A nanobody against this winged helix-turn-helix transcriptional regulator from Micrococcales had a mixed surface to deal with. At the site, a tryptophan, a proline and small aliphatic side chains lay among carboxylates and arginines, so the binder had to cover nonpolar surface while leaving the charged groups either partnered or solvated. All structures and binding effects described here were computed, and none was measured.

The target sequence was: MPLSAARSSTGGATTASLELPTATLTHTAAVARLGYALSDHTRTRILLALREAPACPSDLAGALGVSRQVMSNQLSCLRGCGLVESVREGRRTWYRLADDSLAPALDQLLTLTLAVDPNCCGPECTCS

The starting nanobody was: QVQLQESGGGLVQPGGSLRLSCAASGFTFSYSMMSWVRQAPGEGREWVSYIGGSSGQTYYARSVKGRFTIARDNVKNTLYLLMDSLKSDDTAVYYCARHDEDGGWELAHFHWGQGTQVTVSS

Folding the sequences together gives this model.
Amino acid sequence: MPLSAARSSTGGATTASLELPTATLTHTAAVARLGYALSDHTRTRILLALREAPACPSDLAGALGVSRQVMSNQLSCLRGCGLVESVREGRRTWYRLADDSLAPALDQLLTLTLAVDPNCCGPECTCS
Amino acid sequence: QVQLQESGGGLVQPGGSLRLSCAASGFTFSYSMMSWVRQAPGEGREWVSYIGGSSGQTYYARSVKGRFTIARDNVKNTLYLLMDSLKSDDTAVYYCARHDEDGGWELAHFHWGQGTQVTVSS
């Protein structure tokens, strides 16, 4: 595991102590960012589709049954989160997962089993 | 009409090498996005490798990265797949494919060759 966080420079006499990067990103923050991306069904379906092969936005929009505008917005979000990259080929653009480790990580997440006890969350759905 | 004809498949031992070729005609090959796609027995088609038309950029499926090399010869209108360090899991029919004119990646919209069999057997 790499160091969990870069220490930010504290205000003070000097910034010469640059043992850590100038920006701090904890492992918790990185995982939370991925969790934010996965909280949307469309973004999750995009990421899962890109595990197998790259895709262009029109193909993804058609496959997922969403408008081109929705797809553009979601791809922009995923790119801003560092989860996908765009690749230009002449007048065309296609997308792939930004990191080789992401596809195996998504594969592992798909092995999860989330059992919900329907008797626990009765009609009121207030487990207290 | 788009025509793609693969050749160069065969039987090879694990760790061996093969070079697949695909003769292309009926379209402007030098500007076309091209891929290799494979289909193992009883399985769906799996994208293997890509080469850009104008960019010449290459991209590989995780399962073959570092072992396979895609190349094109725009003078001979021929696509190649150089396969090294072959494994039994590489056993499949290998198809040469031209991407849709709109640059799509949907396999259903590719123009396909006839395929060439590669068998890796110990």

Residues are numbered sequentially along each chain, with no antibody scheme applied. In the starting model, the binder's CDR2 gathered hydrogen bonds around target E89, while binder Y50, Y59 and W105 lay against target W94. From the framework, W47 rested on target A53 and P54, and R62 and K65 formed salt bridges with target D107 and D100, respectively. Each variant was built on the best design so far, the incumbent, and compared with it.

The first substitution was M to K at position 33, in CDR1, where the methionine lay against target E89. Judged against the incumbent, it conferred greatly diminished predicted binding. No reliable binding mode emerged. A lysine might have been expected to pair with the glutamate, but burying an ammonium group here probably cost more than any pairing returned.

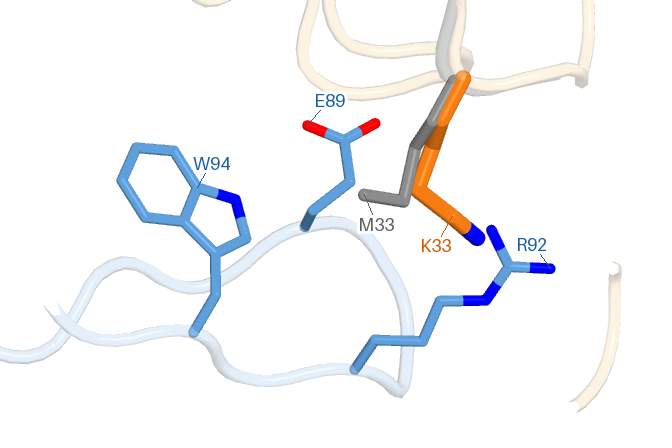
M to K at binder position 33, overlaid on the earlier pose, with the old side chain in gray, the new one in orange and target E89, R92 and W94 in blue. Each close-up shows one of several predicted models, with close polar atoms joined by dashes; a bond that most other predictions lack is treated as absent in the text.

In CDR2, S to V at position 55 replaced a serine that was hydrogen bonded to target E89. Predicted binding went down sharply. The nanobody could not be placed with confidence. Valine has no hydroxyl to offer the carboxylate, and its branched side chain may also have crowded the loop.

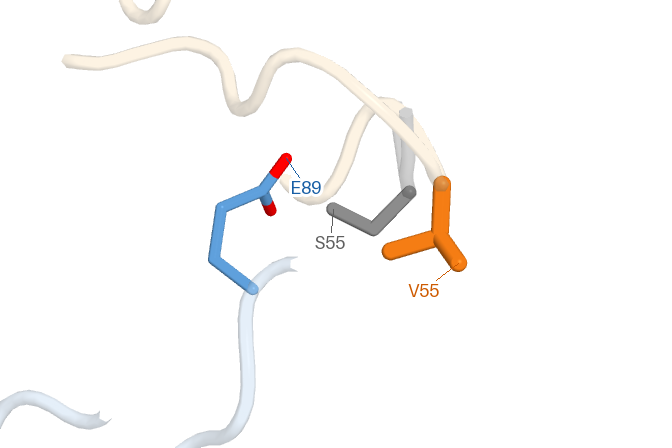
S to V at binder position 55, overlaid on the earlier pose, with target E89.

Y to D at position 31 changed a CDR1 residue that had no consistent contact with the target. Modelled binding after this substitution improved, and the variant became the incumbent. The aspartate only grazed target R92, and binder Y50 lost its hydrogen bond to target E89. A longer-range attraction to the arginine may have helped, but the contacts did not really explain the gain.

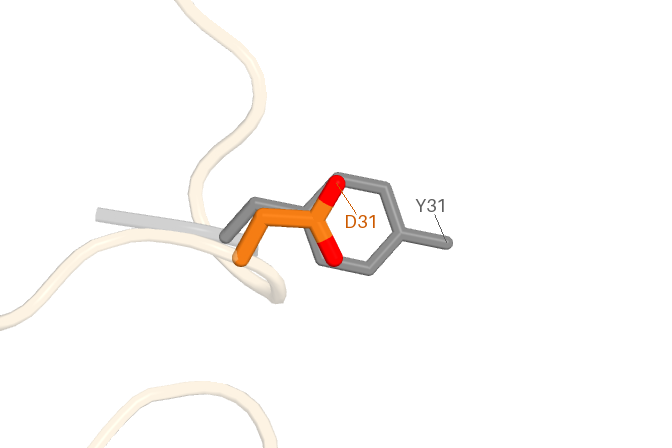
Y to D at binder position 31, with no target residue near enough to be drawn.

With D31 in place, W to S at position 105 replaced the CDR3 tryptophan, which covered target P54, A55 and W94 while its backbone bonded to target D59. Relative to the incumbent, it conferred far weaker predicted binding. There was no dependable model of the complex. Serine could in principle still make the backbone bond, so the missing indole surface was the likelier cause.

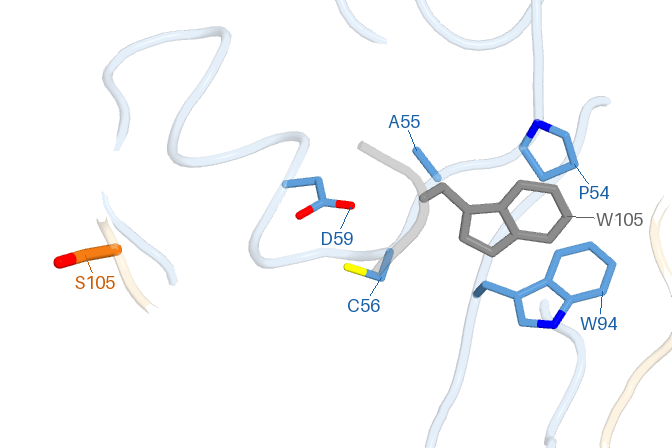
W to S at binder position 105, overlaid on the earlier pose, with target P54, A55, D59 and W94.

W to V at position 105 put an aliphatic residue where the indole had met that same patch. Computed binding went down steeply, again without a trustworthy pose. Taken with the serine result, this suggested that nonpolar character alone was insufficient and that the patch needed the reach and flat face of a large ring.

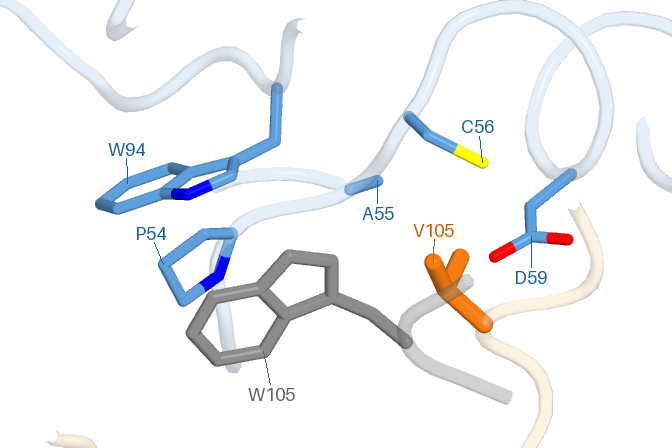
W to V at binder position 105, overlaid on the earlier pose, with target P54, A55, D59 and W94.

Y to W at position 50 altered a CDR2 tyrosine that both leaned on target W94 and hydrogen bonded to it. Predicted binding deteriorated severely, and the binder's placement became uncertain. The larger indole probably did not fit the space or put a polar group where the phenolic hydroxyl had been.

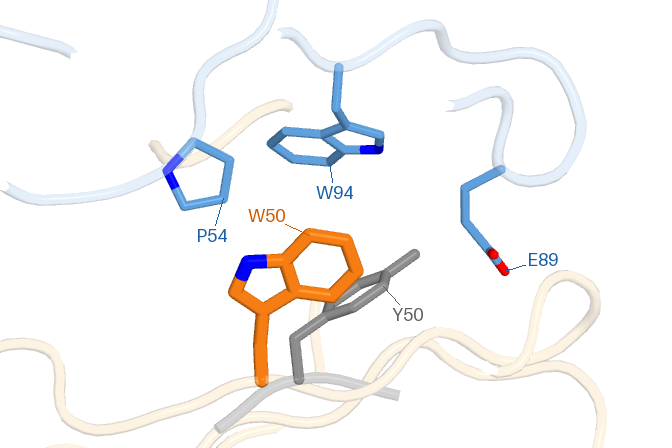
Y to W at binder position 50, with target P54, E89 and W94.

Y to H at position 50 exchanged the same partner of target W94 for an imidazole. Against the incumbent, it conferred much poorer modelled binding, with no well-defined complex. Histidine is aromatic and can form hydrogen bonds, but it was probably too short to reproduce the tyrosine's geometry.

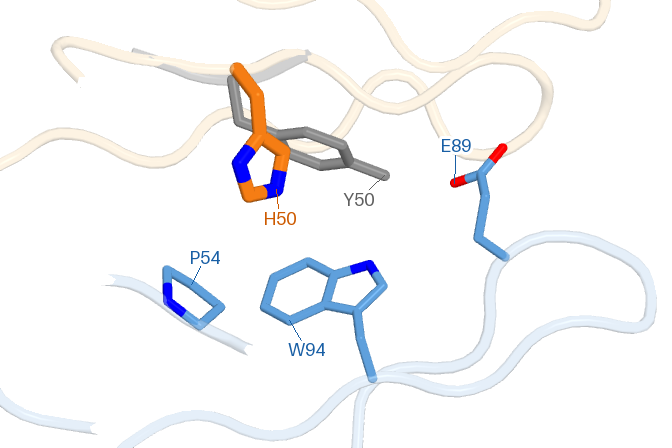
Y to H at binder position 50, overlaid on the earlier pose, with target P54, E89 and W94.

M to K at position 33 was then made in the D31 background, where the methionine touched target R92 as well as E89. Predicted binding fell a long way, and no convincing pose was found. As before, a neutral side chain seemed to suit this spot, and the nearby arginine may have added repulsion to the cost of desolvating lysine.

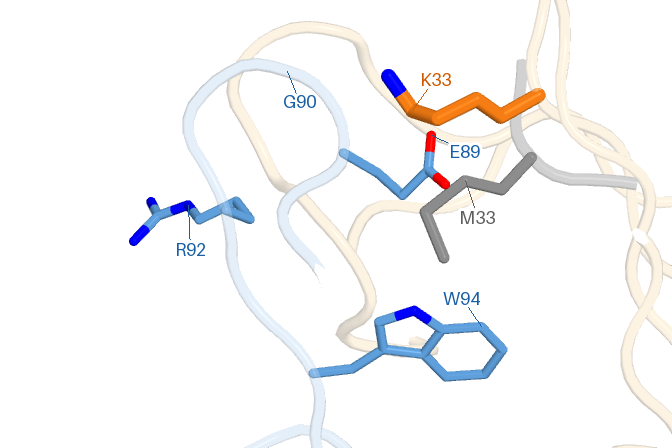
M to K at binder position 33, with target E89, G90, R92 and W94.

S to H at position 55 swapped the hydroxyl that bonded to target E89 for a larger polar group. Expected binding deteriorated, though less than it had with valine. The histidine made no lasting contact with the target. Both results pointed to a need for a small donor at just the right distance from the carboxylate.

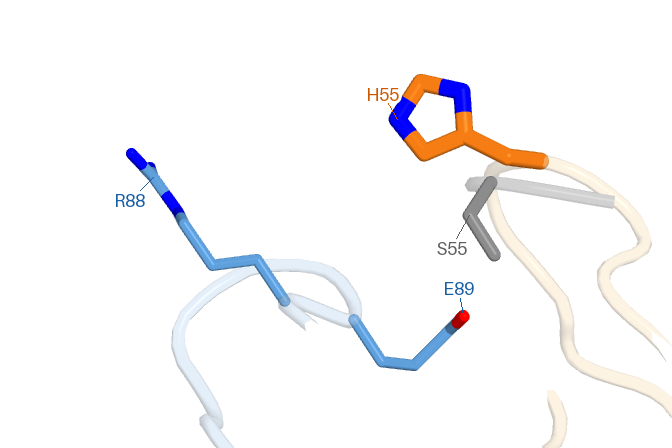
S to H at binder position 55, with target R88 and E89.

Y to L at position 59 replaced a CDR2 ring that lay against target W94 and R96. Compared with the incumbent, it conferred diminished predicted binding. The leucine kept both neighbours and added target P54. Elsewhere, binder Y50 regained its bond to target E89, binder S54 bonded to the backbone of target G90, and binder Q57 met target V87, but binder W47 came away from target A53. That loss may have mattered, although the contacts gave no clear account of the decline.

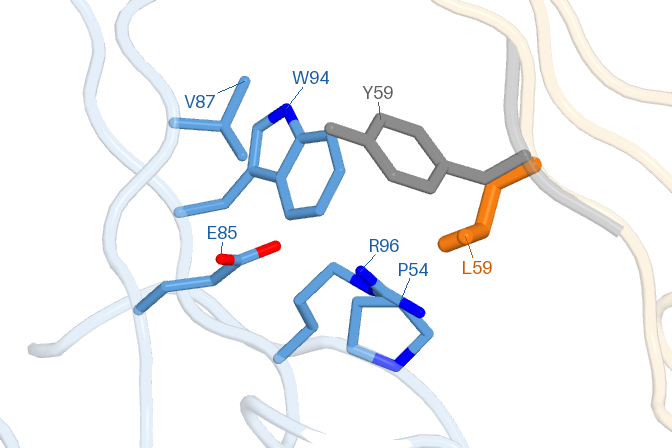
Y to L at binder position 59, with target P54, V87, W94 and R96.

G to R at position 52 introduced a long, basic side chain where a CDR2 glycine had just brushed target E89. Computed binding went down drastically, leaving no credible binding mode. Despite the complementary charge, there was probably no room for an arginine where the loop closed around the glutamate.

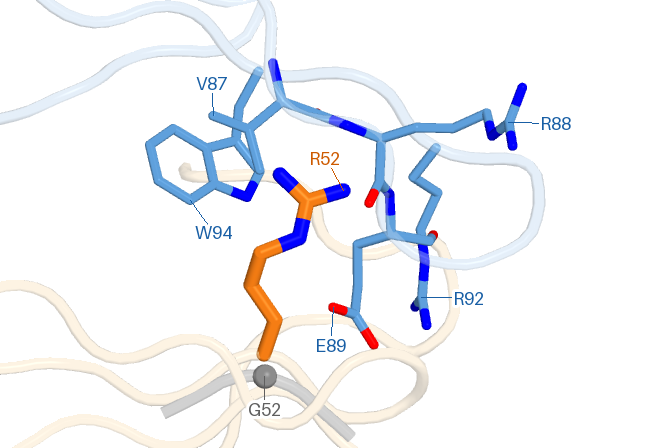
G to R at binder position 52, overlaid on the earlier pose, with target V87, R88, E89, R92 and W94.

Y to V at position 59 put a shorter, beta-branched residue in place of the tyrosine beside target W94 and R96. Predicted binding improved, and this variant, carrying D31 and V59, became the incumbent. The valine sat against target P54 and W94. Binder Y50, S54 and Q57 gained the same contacts as with leucine, but W47 now stayed on target A53. Perhaps the compact valine let CDR2 settle without disturbing the framework packing.

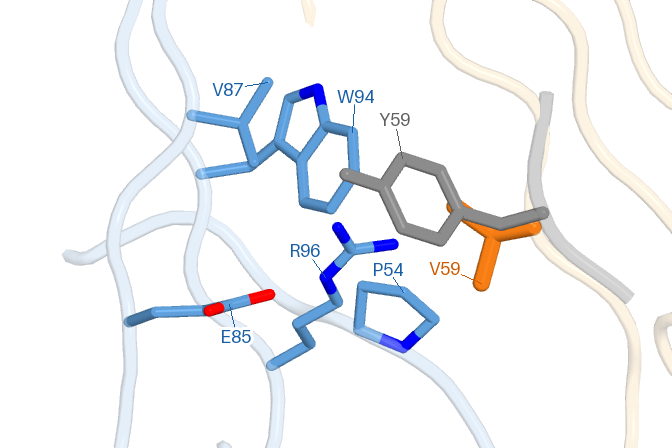
Y to V at binder position 59, with target P54, V87, W94 and R96.

In CDR3, G to Y at position 104 replaced a glycine that made only glancing contact with target C56 and D59. Judged against the incumbent, it conferred improved modelled binding and was carried forward with D31 and V59. The tyrosine lay across target C56, S58 and D59, while binder E106 lost its packing against that aspartate. The gain plausibly came from giving this position a side chain that could engage the target.

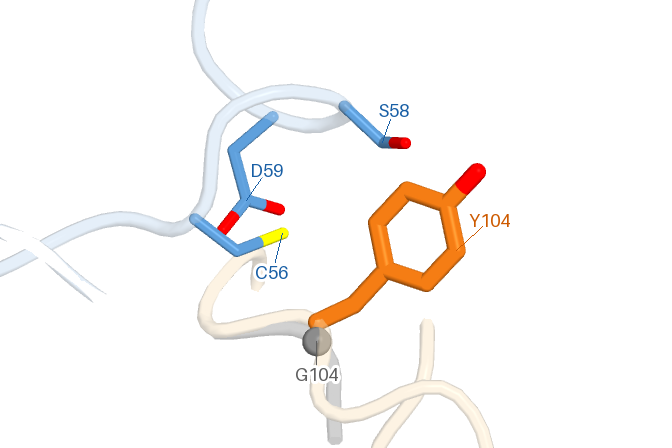
G to Y at binder position 104, with target C56, S58 and D59.

Y to K at position 50 replaced the tyrosine that now hydrogen bonded to both target E89 and W94 and rested on the latter. Predicted binding went down heavily, and the complex was poorly defined. A flexible cation apparently could not stand in for a rigid ring with a precisely placed hydroxyl, any more than the other aromatics could.

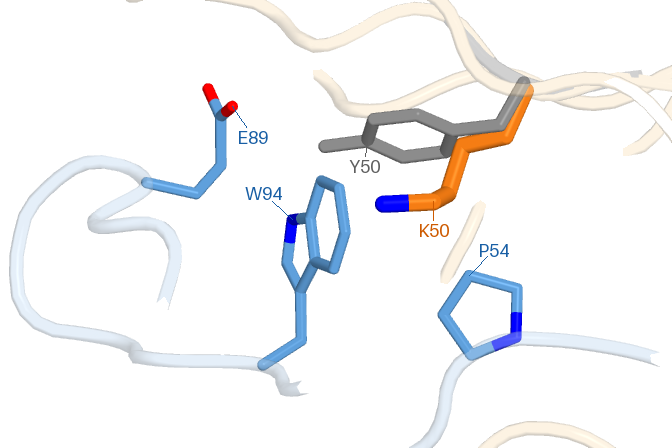
Y to K at binder position 50, overlaid on the earlier pose, with target P54, E89 and W94.

D to S at position 102 changed a CDR3 aspartate at the edge of contact with target R91 and R92. Computed binding deteriorated greatly. The serine found no steady partner, the nanobody shifted on the target, and binder Y104 left target C56. The aspartate may have supplied electrostatic attraction or held the loop's shape, but its slight contacts did not explain so large an effect.

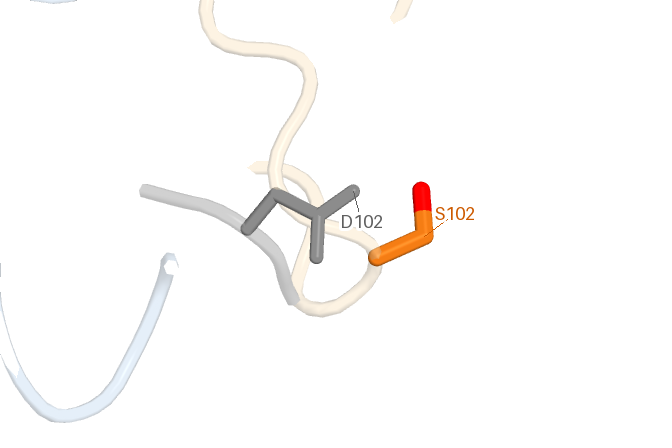
D to S at binder position 102, with the earlier binder overlaid on the new pose and no target residue near enough to be drawn.

Y to S at position 104 exchanged the ring on target C56, S58 and D59 for a small polar side chain. It conferred essentially no change in predicted binding, and the incumbent kept its tyrosine. The serine hydrogen bonded to target D59, and binder E106 returned to pack against that residue. These contacts may have offset the lost ring, or either side chain may have steadied a loop that glycine left flexible.

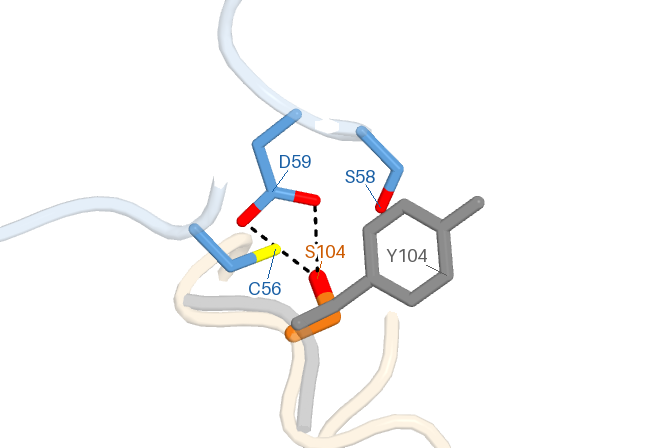
Y to S at binder position 104, with target C56, S58 and D59.

The best design of the series combined Y to D at position 31, Y to V at position 59 and G to Y at position 104. Its predicted binding was far better than that of the start, and its interface was modelled with confidence.

Its sequence was: QVQLQESGGGLVQPGGSLRLSCAASGFTFSDSMMSWVRQAPGEGREWVSYIGGSSGQTVYARSVKGRFTIARDNVKNTLYLLMDSLKSDDTAVYYCARHDEDGYWELAHFHWGQGTQVTVSS

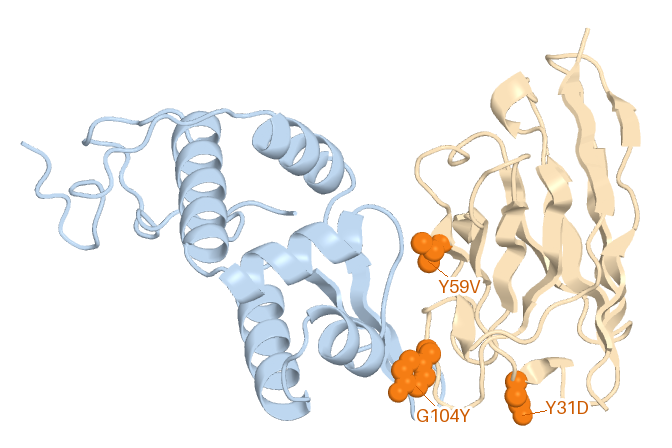
The whole final complex, with the target in pale blue, the binder in pale orange and the side chains that differ from the start as orange spheres.

The predictions favored a binder that surrounded target E89 with neutral hydrogen-bond donors and covered the patch at target P54 and W94. The binder's G53 backbone, S54 and S55 served the glutamate, the large ring of W105 covered the patch, and Y50 linked the two. Around this core, the models preferred valine to tyrosine or leucine at binder position 59, tyrosine or serine at 104 beside target D59, and aspartates at 31 and 102 near target R92. Framework W47, R62 and K65 added packing and salt bridges, though no variant tested them. The changes to avoid, according to the predictions, were lysine at 33 or arginine at 52 despite the nearby glutamate, tryptophan, histidine or lysine at 50, a bulkier residue at 55, a small one at 105, and loss of the carboxylate at 102.